The target is CMK36_01715, a small UPF0250 family protein from Cellvibrionales. The site lies mostly on its beta strands, where hydrophobic side chains mix with lysine and arginine, and extends onto a helix and nearby loops. The binder is a nanobody (VHH).

Target sequence: MLNEPPKITFPCDYPIKIIGANHPDFKLQVTTVLQQHVSDFDQGLASTRISARGTWIALTVTIIATGKSQLDAIFRDLKACVHVRLVI

Starting nanobody: EVQLVESGGRLVRTGGSLRLSCAASGFTFSTYHMGWFRQAPGKEREVVAAISWDGFGAWHADFVKGRFTISRDNAKNTVYLQMNSLKPEDTAVYYCAALDEDSDLDNIDYWGQGTQVTVSS

The two are predicted to dock like this:
């Protein structure tokens, strides 16, 4: 990314989509990472959806982002989860 | 009306480079994650790369890692795919897609018409 993205003023609502293997541990792995980085994270606000063929699971959540370094850490740790394929 | 219009596909030689563009209209582009997919004849459509709504996160499939780069310009409502070191197996129709809250890799409601990329030996 050569150009600066649009300015984001923190704190702000920040939607994240996490897609990975349809495995019973997927949601726990993702929500554990989010709890480590997001104060008072409520996993009841995360929605999950299994793909039409049952191969993938997507978790969509809006967090309160407090800074770029927090987002960097969240994305890094989510990408390290064994059942997570992509984070956007 | 939602529209995604891909452009830039053409015939290139092995080892060549190409940049695809996808112009979006009819929705608030800056709030959507975007993706590039491809489909070769007789094969299922497969995800190539994806980028977050704000451009902060990007992901590339292993089969294109290091060769393709997804990017976006929210001021221009456009998503790009820079394709380097092209191989004959990259020959496919390339599609741009908008990913909403209900989207996953198997279920996407908003597609472009596609742009043909052909890589010759």
């Amino acid at each position: 990314m050569l150009n600066e993205p649009p300015k984001i003023t923190f704190p702000c609502d920040y939607p994240i989509k996490i897609i990975g293997a349809n495995h019973p541990d997927f949601k726990l792995q993702v929500t554990t990472v989010l709890q480590q980085h997001v104060s008072d994270f409520d996993q009841g606000l995360a929605s999950t959806r299994i793909s039409a063929r049952g191969t993938w699971i997507a978790l969509t959540v809006t967090i309160i982002a407090t800074g770029k370094s927090q987002l960097d850490a969240i994305f890094r740790d989510l990408k390290a989860c064994v059942h997570v394929r992509l984070v956007i | 009306e939602v529209q995604l219009v891909e452009s830039g596909g053409r015939l290139v030689r092995t080892g060549g480079s190409l940049r695809l563009s996808c112009a979006a209209s009819g929705f608030t582009f800056s709030t959507y994650h975007m993706g590039w997919f491809r489909q070769a004849p007789g094969k299922e459509r497969e995800v190539v790369a994806a980028i977050s709504w704000d451009g902060f996160g990007a992901w590339h499939a292993d089969f294109v890692k290091g060769r393709f780069t997804i990017s976006r310009d929210n001021a221009k409502n456009t998503v790009y795919l820079q394709m380097n070191s092209l191989k004959p197996e990259d020959t496919a129709v390339y599609y741009c897609a908008a990913l909403d809250e209900d989207s996953d890799l198997d279920n996407i409601d908003y597609w472009g018409q596609g742009t043909q990329v052909t890589v010759s030996s």

Numbering runs sequentially along each chain, with no antibody scheme. At the start, the nanobody's CDR2 meets target Tyr14, Pro15, the Lys68 to Phe75 helical stretch and the C-terminal strand, while CDR3 lies across Lys17, Ile19, Arg49, Ser51 and Trp56. All structures and outcomes here are computed predictions about the interface, not measurements. Each mutant is built on the best design so far, the incumbent, and compared with it.

## Mutant 1: W53F

W53F leaves predicted affinity about the same. In CDR2, Trp53 rests against target Tyr14 and Pro15 and hydrogen bonds to the Pro15 backbone. Phenylalanine keeps the packing but has no ring NH to donate, which suggests that the aromatic surface matters more than that bond. The starting design remains the incumbent.

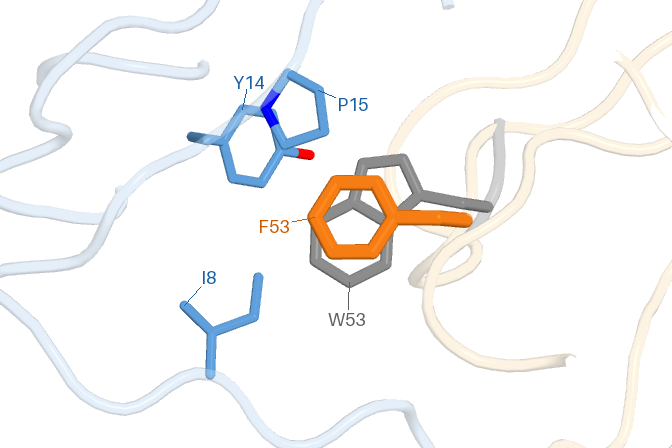
W53F beside target Ile8, Tyr14 and Pro15, with the old side chain gray, the new one orange and target residues blue. Dashes in these pictures mark polar contacts in a single prediction; the text counts only contacts that most of the models share.

## Mutant 2: L105V

With L105V, predicted affinity decreases. Leu105 in CDR3 sits on a hydrophobic patch formed by target Ile19 and Trp56. Valine, one carbon shorter, only grazes it, and binder Trp59 also loses its packing against target Arg85. The patch seems to need reach as well as hydrophobicity, so leucine stays.

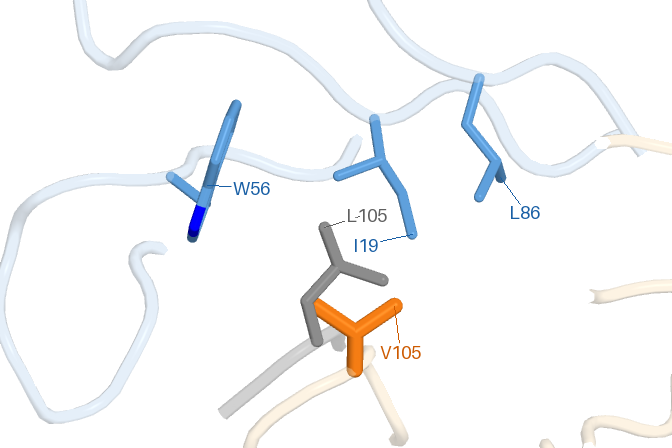
L105V with target Ile19, Trp56 and Leu86.

## Mutant 3: D104T

D104T improves the modelled interface. Asp104 in CDR3 leans on target Ser51, whereas threonine contacts both Ser51 and Arg49. Elsewhere, binder Trp53 picks up target Ile8, and binder Glu101 gains a backbone hydrogen bond to target Thr60. Threonine's branched shape may supply packing surface and help settle the loop. This mutant becomes the incumbent.

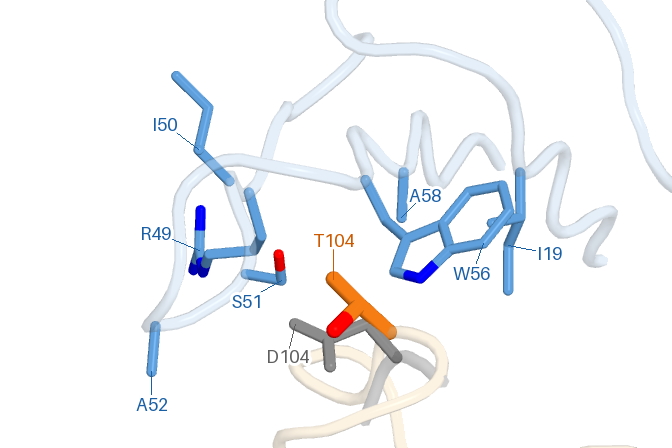
D104T among target residues including Arg49, Ser51 and Trp56.

## Mutant 4: F56V

F56V is expected to be a much weaker binder. Phe56 in CDR2 lies against Lys68, Leu71, Asp72 and Phe75 of the target helix. Valine gives up that whole surface for glancing contact with target Met1 and Tyr14, and binder Trp53 loses target Ile8. A small side chain probably cannot span the gap to the helix.

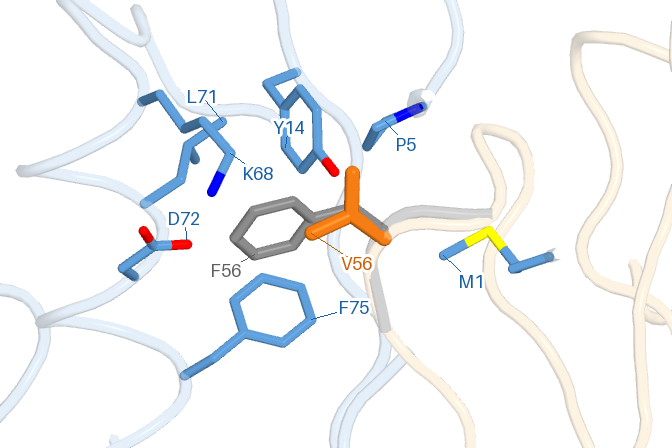
F56V with target Met1, Tyr14, Lys68, Leu71, Asp72 and Phe75.

## Mutant 5: F56L

F56L is predicted to be harmful. Leucine also loses the helix contacts and merely brushes target Tyr14, while binder Trp53 again parts from target Ile8. The penalty is smaller than with valine, but a larger aliphatic group still appears to be a poor substitute for the flat ring. Phe56 is retained.

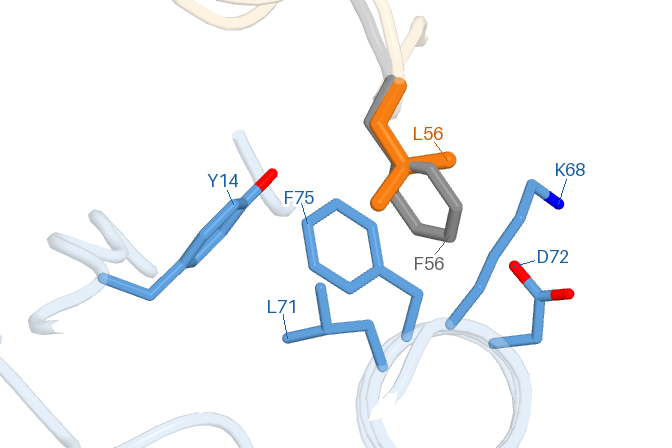
F56L with target Tyr14, Lys68, Leu71, Asp72 and Phe75.

## Mutant 6: H33V+A58W

H33V+A58W is far less likely to bind, by the model. His33 in CDR1 contacts target Lys17 and Ile88, while Ala58 in CDR2 hardly reaches target Lys79. The mutant cannot be placed reliably, so there are no new contacts to interpret. Lost histidine packing, the added bulk of tryptophan or both could be responsible.

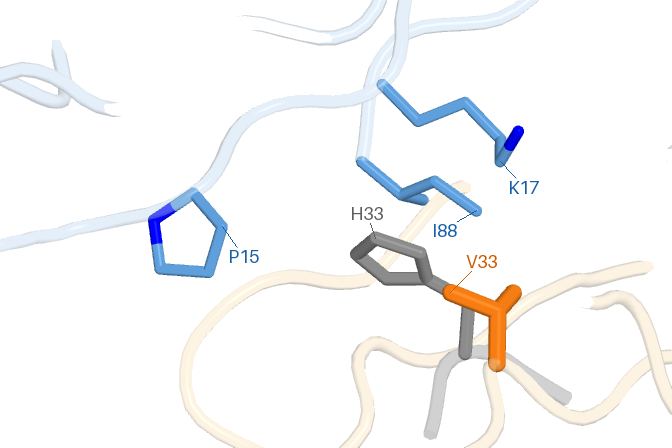
H33V with target Pro15, Lys17 and Ile88.

## Mutant 7: D102E

D102E is predicted to be harmless, with no real gain. In the incumbent, Asp102 in CDR3 lies against target Arg49 and forms a salt bridge with it, and glutamate does the same. The flexible arginine can presumably accommodate either length of acid. The incumbent is unchanged.

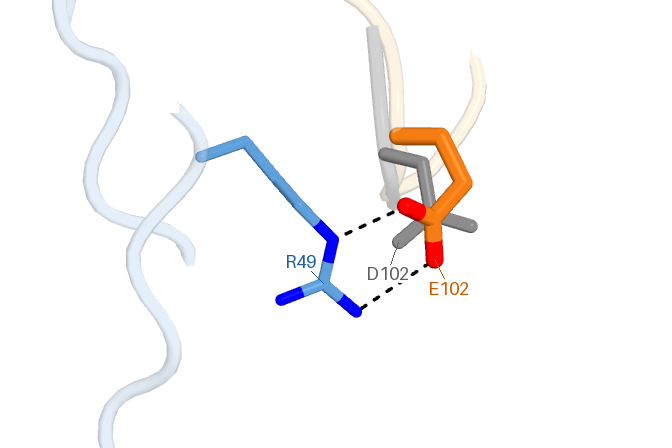
D102E next to target Arg49.

## Mutant 8: D106E+N107E

Predicted affinity holds about level with D106E+N107E, both in CDR3. Glu106 keeps the aspartate's hydrogen bond to target Ser51, adds one to the Arg53 backbone, and lies against Ser51, Arg53 and Trp56. Asn107 has no stable partner, whereas Glu107 touches target Ser51 and Ala52 and bonds to the Ala52 backbone. The added contacts bring no evident benefit, and the pair is not carried forward.

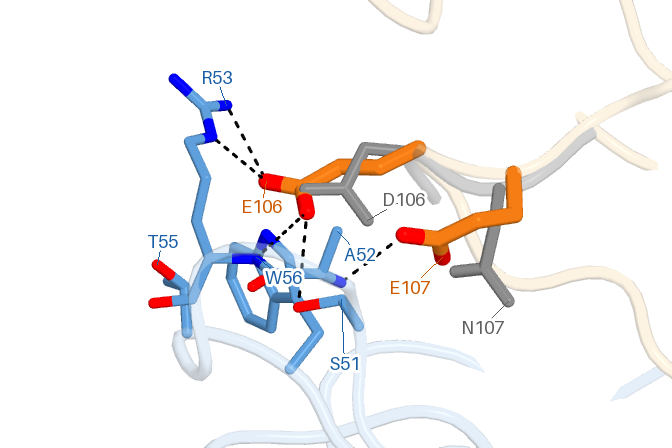
D106E+N107E with target Ser51, Ala52, Arg53 and Trp56.

## Mutant 9: D54E+F56P+D102P

The modelled interface deteriorates severely with D54E+F56P+D102P, and no dependable binding pose emerges. In the incumbent, Asp54 in CDR2 touches target Ile8 and hydrogen bonds to Tyr14, Phe56 covers the helix, and Asp102 pairs with target Arg49. The prolines remove a ring and a charge and may distort both loops, but the three effects cannot be separated.

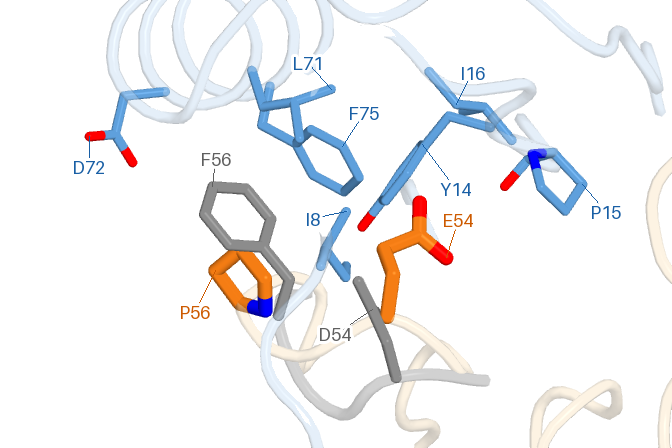
F56P and D54E, laid onto the incumbent's pose, near target Ile8, Tyr14, Leu71 and Phe75.

## Mutant 10: E101T+S103K

E101T+S103K sharply decreases predicted affinity. Both original CDR3 residues hydrogen bond through their backbones to target Lys17, and Glu101 also engages Thr60. The mutant's position on the target is uncertain. One plausible reason is that removing an acid and adding a lysine makes this loop a poor host for the positive charge of Lys17.

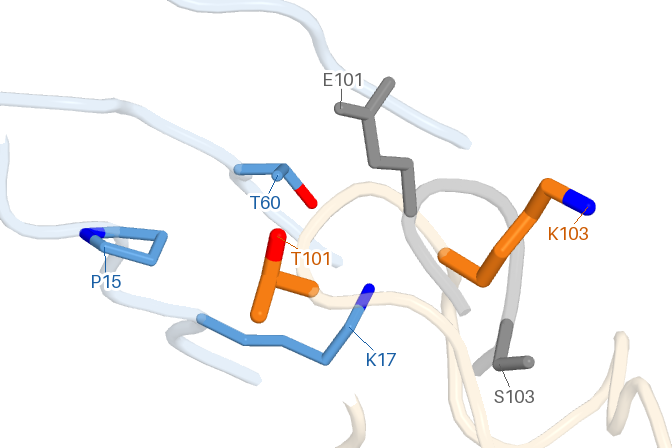
E101T+S103K, laid onto the incumbent's pose, with target Pro15, Lys17 and Thr60.

## Mutant 11: S52V+D54S+F56R

By the model, S52V+D54S+F56R is much less likely to bind. It alters three CDR2 contacts at once: Ser52 with target Ile88, Asp54 with target Ile8 and Tyr14, and Phe56 with the helix. No trustworthy arrangement of the complex results. A charged arginine may suit target Leu71 and Phe75 poorly, though either of the other replacements could contribute.

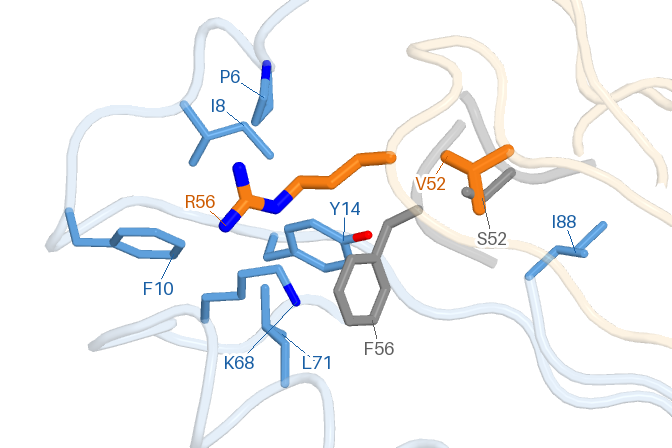
F56R and S52V with target Ile8, Tyr14, Lys68, Leu71 and Ile88.

## Mutant 12: G57A+L99F

Predicted affinity increases with G57A+L99F. Gly57 in CDR2 and Leu99 in CDR3 scarcely meet the target. Now Ala57 rests on target Phe75, and Phe99 covers target Lys17, Ile19 and Ile88. Binder Asn107 also gains contact with target Ser51 and a hydrogen bond to the Ala52 backbone, while binder Glu101 stops packing against Thr60. Both replacements plausibly fill spare space, although neither is tested alone. This is the new incumbent.

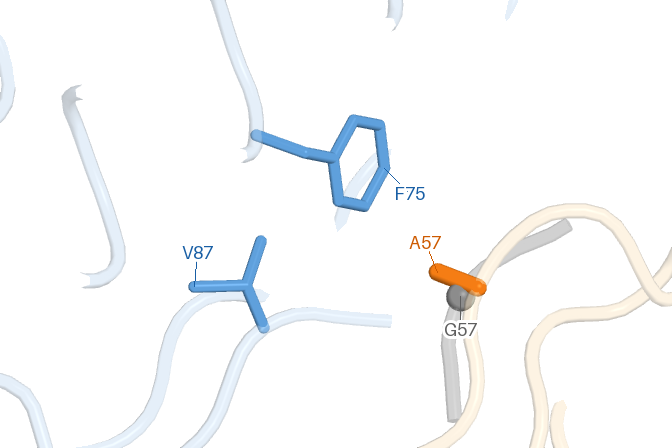
G57A beside target Phe75 and Val87.

## Mutant 13: N107E

N107E is predicted to be very harmful. Glutamate keeps the contacts with target Ser51 and Ala52 and adds a salt bridge to Arg49, and binder Glu101 regains its packing on Thr60. However, binder Trp53 loses its bond to target Pro15, and Leu105 comes off target Trp56. The new pairing may shift the binder, though the contacts hardly explain so large a drop. The same replacement is tolerated alongside D106E in an earlier incumbent, so context seems to matter.

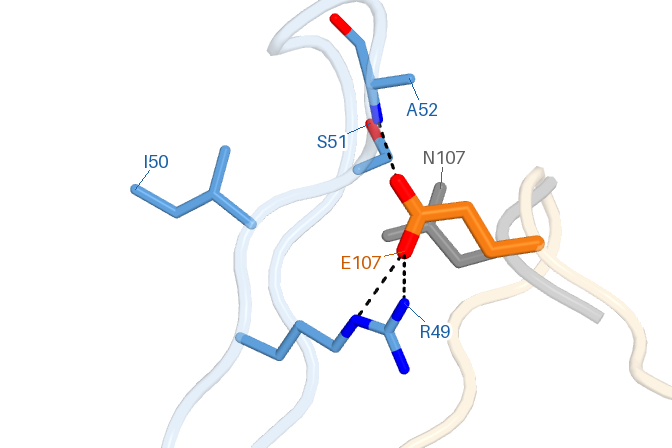
N107E with target Arg49, Ile50, Ser51 and Ala52.

## Mutant 14: L105M

L105M is expected to be a weaker binder. Methionine retains leucine's contacts with target Ile19 and Trp56 and even reaches Leu86, so lost packing is not the explanation. Its more flexible chain may cost more to hold in place. The incumbent keeps Leu105.

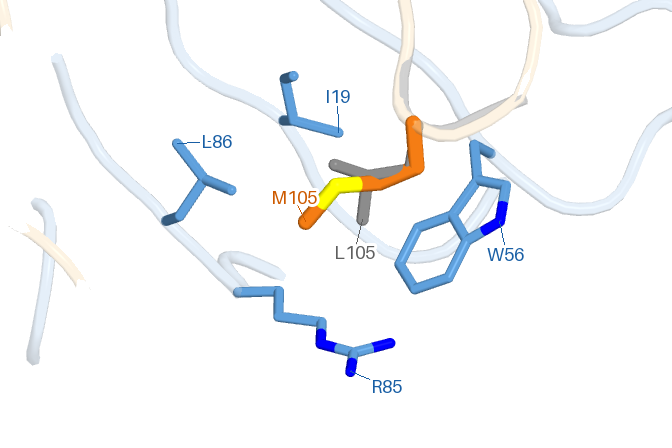
L105M with target Ile19, Trp56, Arg85 and Leu86.

## Mutant 15: H33Q+F99Y+D102E

With H33Q+F99Y+D102E, the modelled interface deteriorates greatly. Gln33 stays on target Ile88 and adds a bond to its backbone, Tyr99 keeps the phenylalanine's partners, and Glu102 preserves the salt bridge. The visible loss is at binder Asn107, which lets go of target Ser51 and Ala52. Since D102E alone looks neutral, suspicion falls on the changes around target Ile88, but the contacts do not settle the cause.

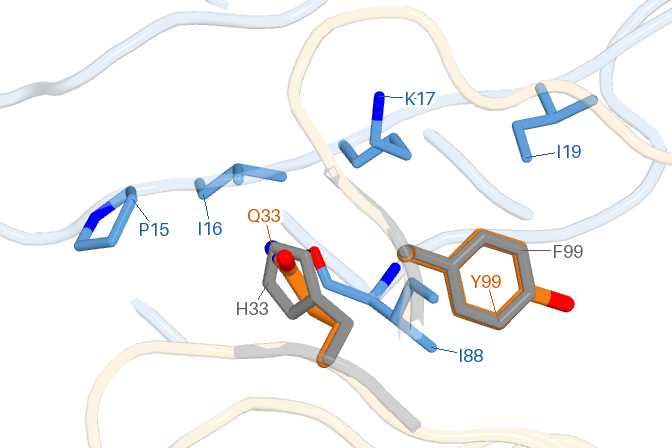
F99Y and H33Q with target Pro15, Lys17, Ile19 and Ile88.

## Mutant 16: D54G+D102N

D54G+D102N brings a large decrease in predicted affinity. Gly54 loses the aspartate's hold on target Ile8 and Tyr14, and its neighbours rearrange: Trp53 loses Tyr14 and the Pro15 hydrogen bond, while Phe56 trades target Asp72 for Ile8 and Tyr14. Asn102 still touches target Arg49, but with a hydrogen bond in place of the salt bridge. A loosened CDR2 and the missing charge could both contribute.

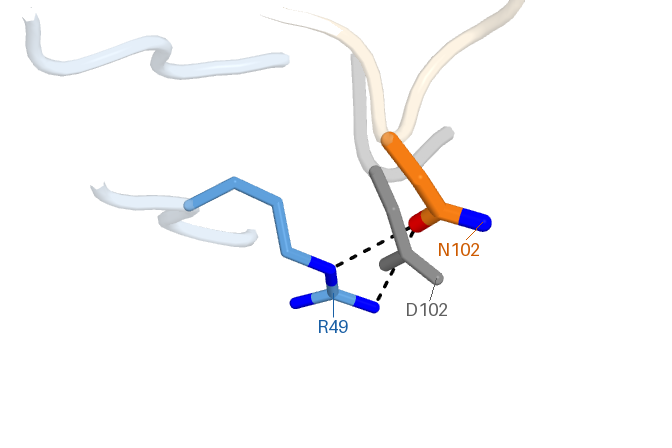
D102N next to target Arg49.

## Mutant 17: F56Y+D102E+D109N

F56Y+D102E+D109N is expected to be a stronger binder. Tyr56 keeps a ring on target Leu71 and Phe75 and, although it no longer packs against Lys68, hydrogen bonds to both the side chain and backbone of Asp72. Glu102 maintains the bridge to target Arg49, and CDR3 position 109 has no lasting target contact before or after. The tyrosine hydroxyl is an attractive explanation, but it is not isolated. All three replacements enter the incumbent.

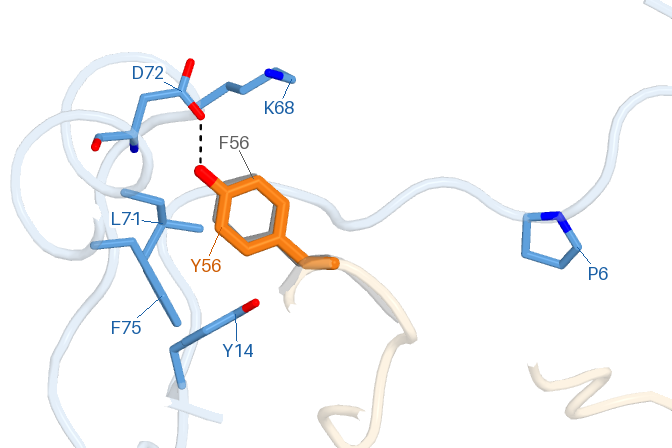
F56Y with target Lys68, Leu71, Asp72 and Phe75.

## Mutant 18: Y56W+E102R

The model makes Y56W+E102R far less likely to bind. Trp56 leaves target Asp72 and Phe75 and lies against Pro6, Ile8, Tyr14, Lys68 and Leu71, while binder Trp53 loses its grip on Tyr14 and Pro15. Binder Ala57 gains target Ile88. Arg102 puts a positive charge beside target Arg49, where the incumbent has a salt bridge. Crowding in CDR2 and charge repulsion are both credible causes.

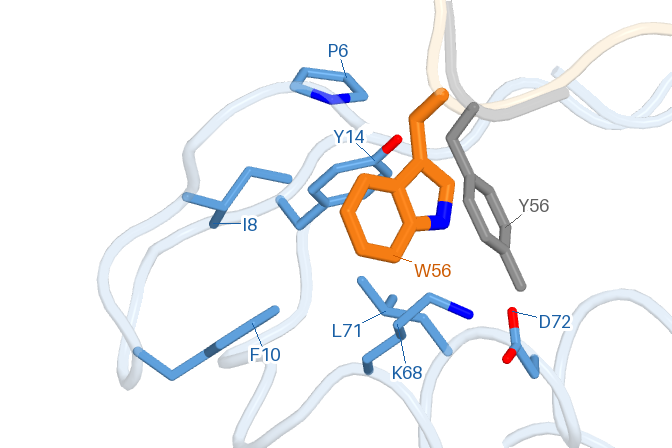
Y56W with target Pro6, Ile8, Tyr14, Lys68, Leu71 and Asp72.

## Mutant 19: W53F+A58T+L105F

W53F+A58T+L105F makes little difference to predicted affinity. Phe53 again keeps the packing on target Tyr14 and Pro15 without the hydrogen bond, and binder position 58 has no consistent partner either way. Phe105 covers target Ile19, Trp56 and Leu86, as leucine does in this incumbent, and adds Arg85. The patch appears to accept a ring, at least in this combination, but the replacements are not adopted.

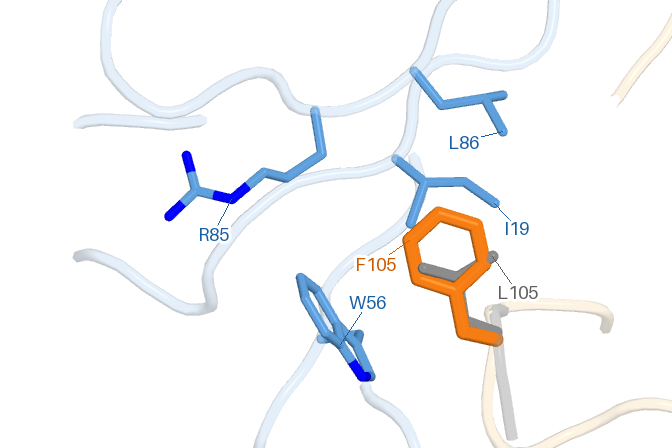
L105F with target Ile19, Trp56, Arg85 and Leu86.

## The resulting design and what the target wants

The best design is mutant 17, which carries F56Y+G57A+L99F+D102E+D104T+D109N relative to the start. It is predicted to be a much stronger binder than the starting nanobody, and its interface is modelled with confidence.

Final sequence: EVQLVESGGRLVRTGGSLRLSCAASGFTFSTYHMGWFRQAPGKEREVVAAISWDGYAAWHADFVKGRFTISRDNAKNTVYLQMNSLKPEDTAVYYCAAFDEESTLDNINYWGQGTQVTVSS

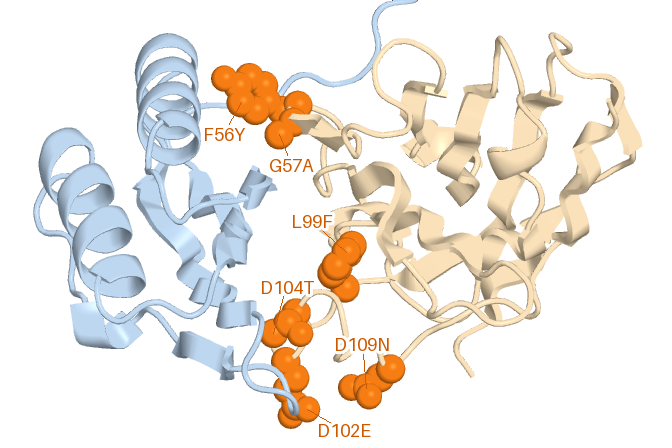
The final complex, with the target pale blue, the binder pale orange and side chains that differ from the start as orange spheres.

In CDR2, the predictions favor phenylalanine or tyrosine at position 56 against target Leu71 and Phe75, with tyrosine also able to bond to Asp72. Either tryptophan or phenylalanine serves at binder position 53, and the best design retains Asp54 on target Tyr14. It also pairs Ala57 with Phe99, adding nonpolar surface against target Phe75 and the area around Ile19 and Ile88.

In CDR3, they favor an acid of either length at 102 for target Arg49, threonine at 104, and leucine at 105 for target Ile19 and Trp56, with phenylalanine a possible alternative. The backbone of binder residues 100, 101 and 103 holds target Lys17 in both the first and final designs and looks worth preserving.

The predictions argue against valine or leucine at 56, valine or methionine at 105, and N107E on its own. Less specifically, they disfavor combinations that replace His33 or Asp54, put proline, arginine or tryptophan at 56, or bring positive charge near target Lys17 or Arg49. Extra contacts alone do not ensure higher predicted affinity: the favored designs add them while keeping the existing aromatic packing and charge pairing in place.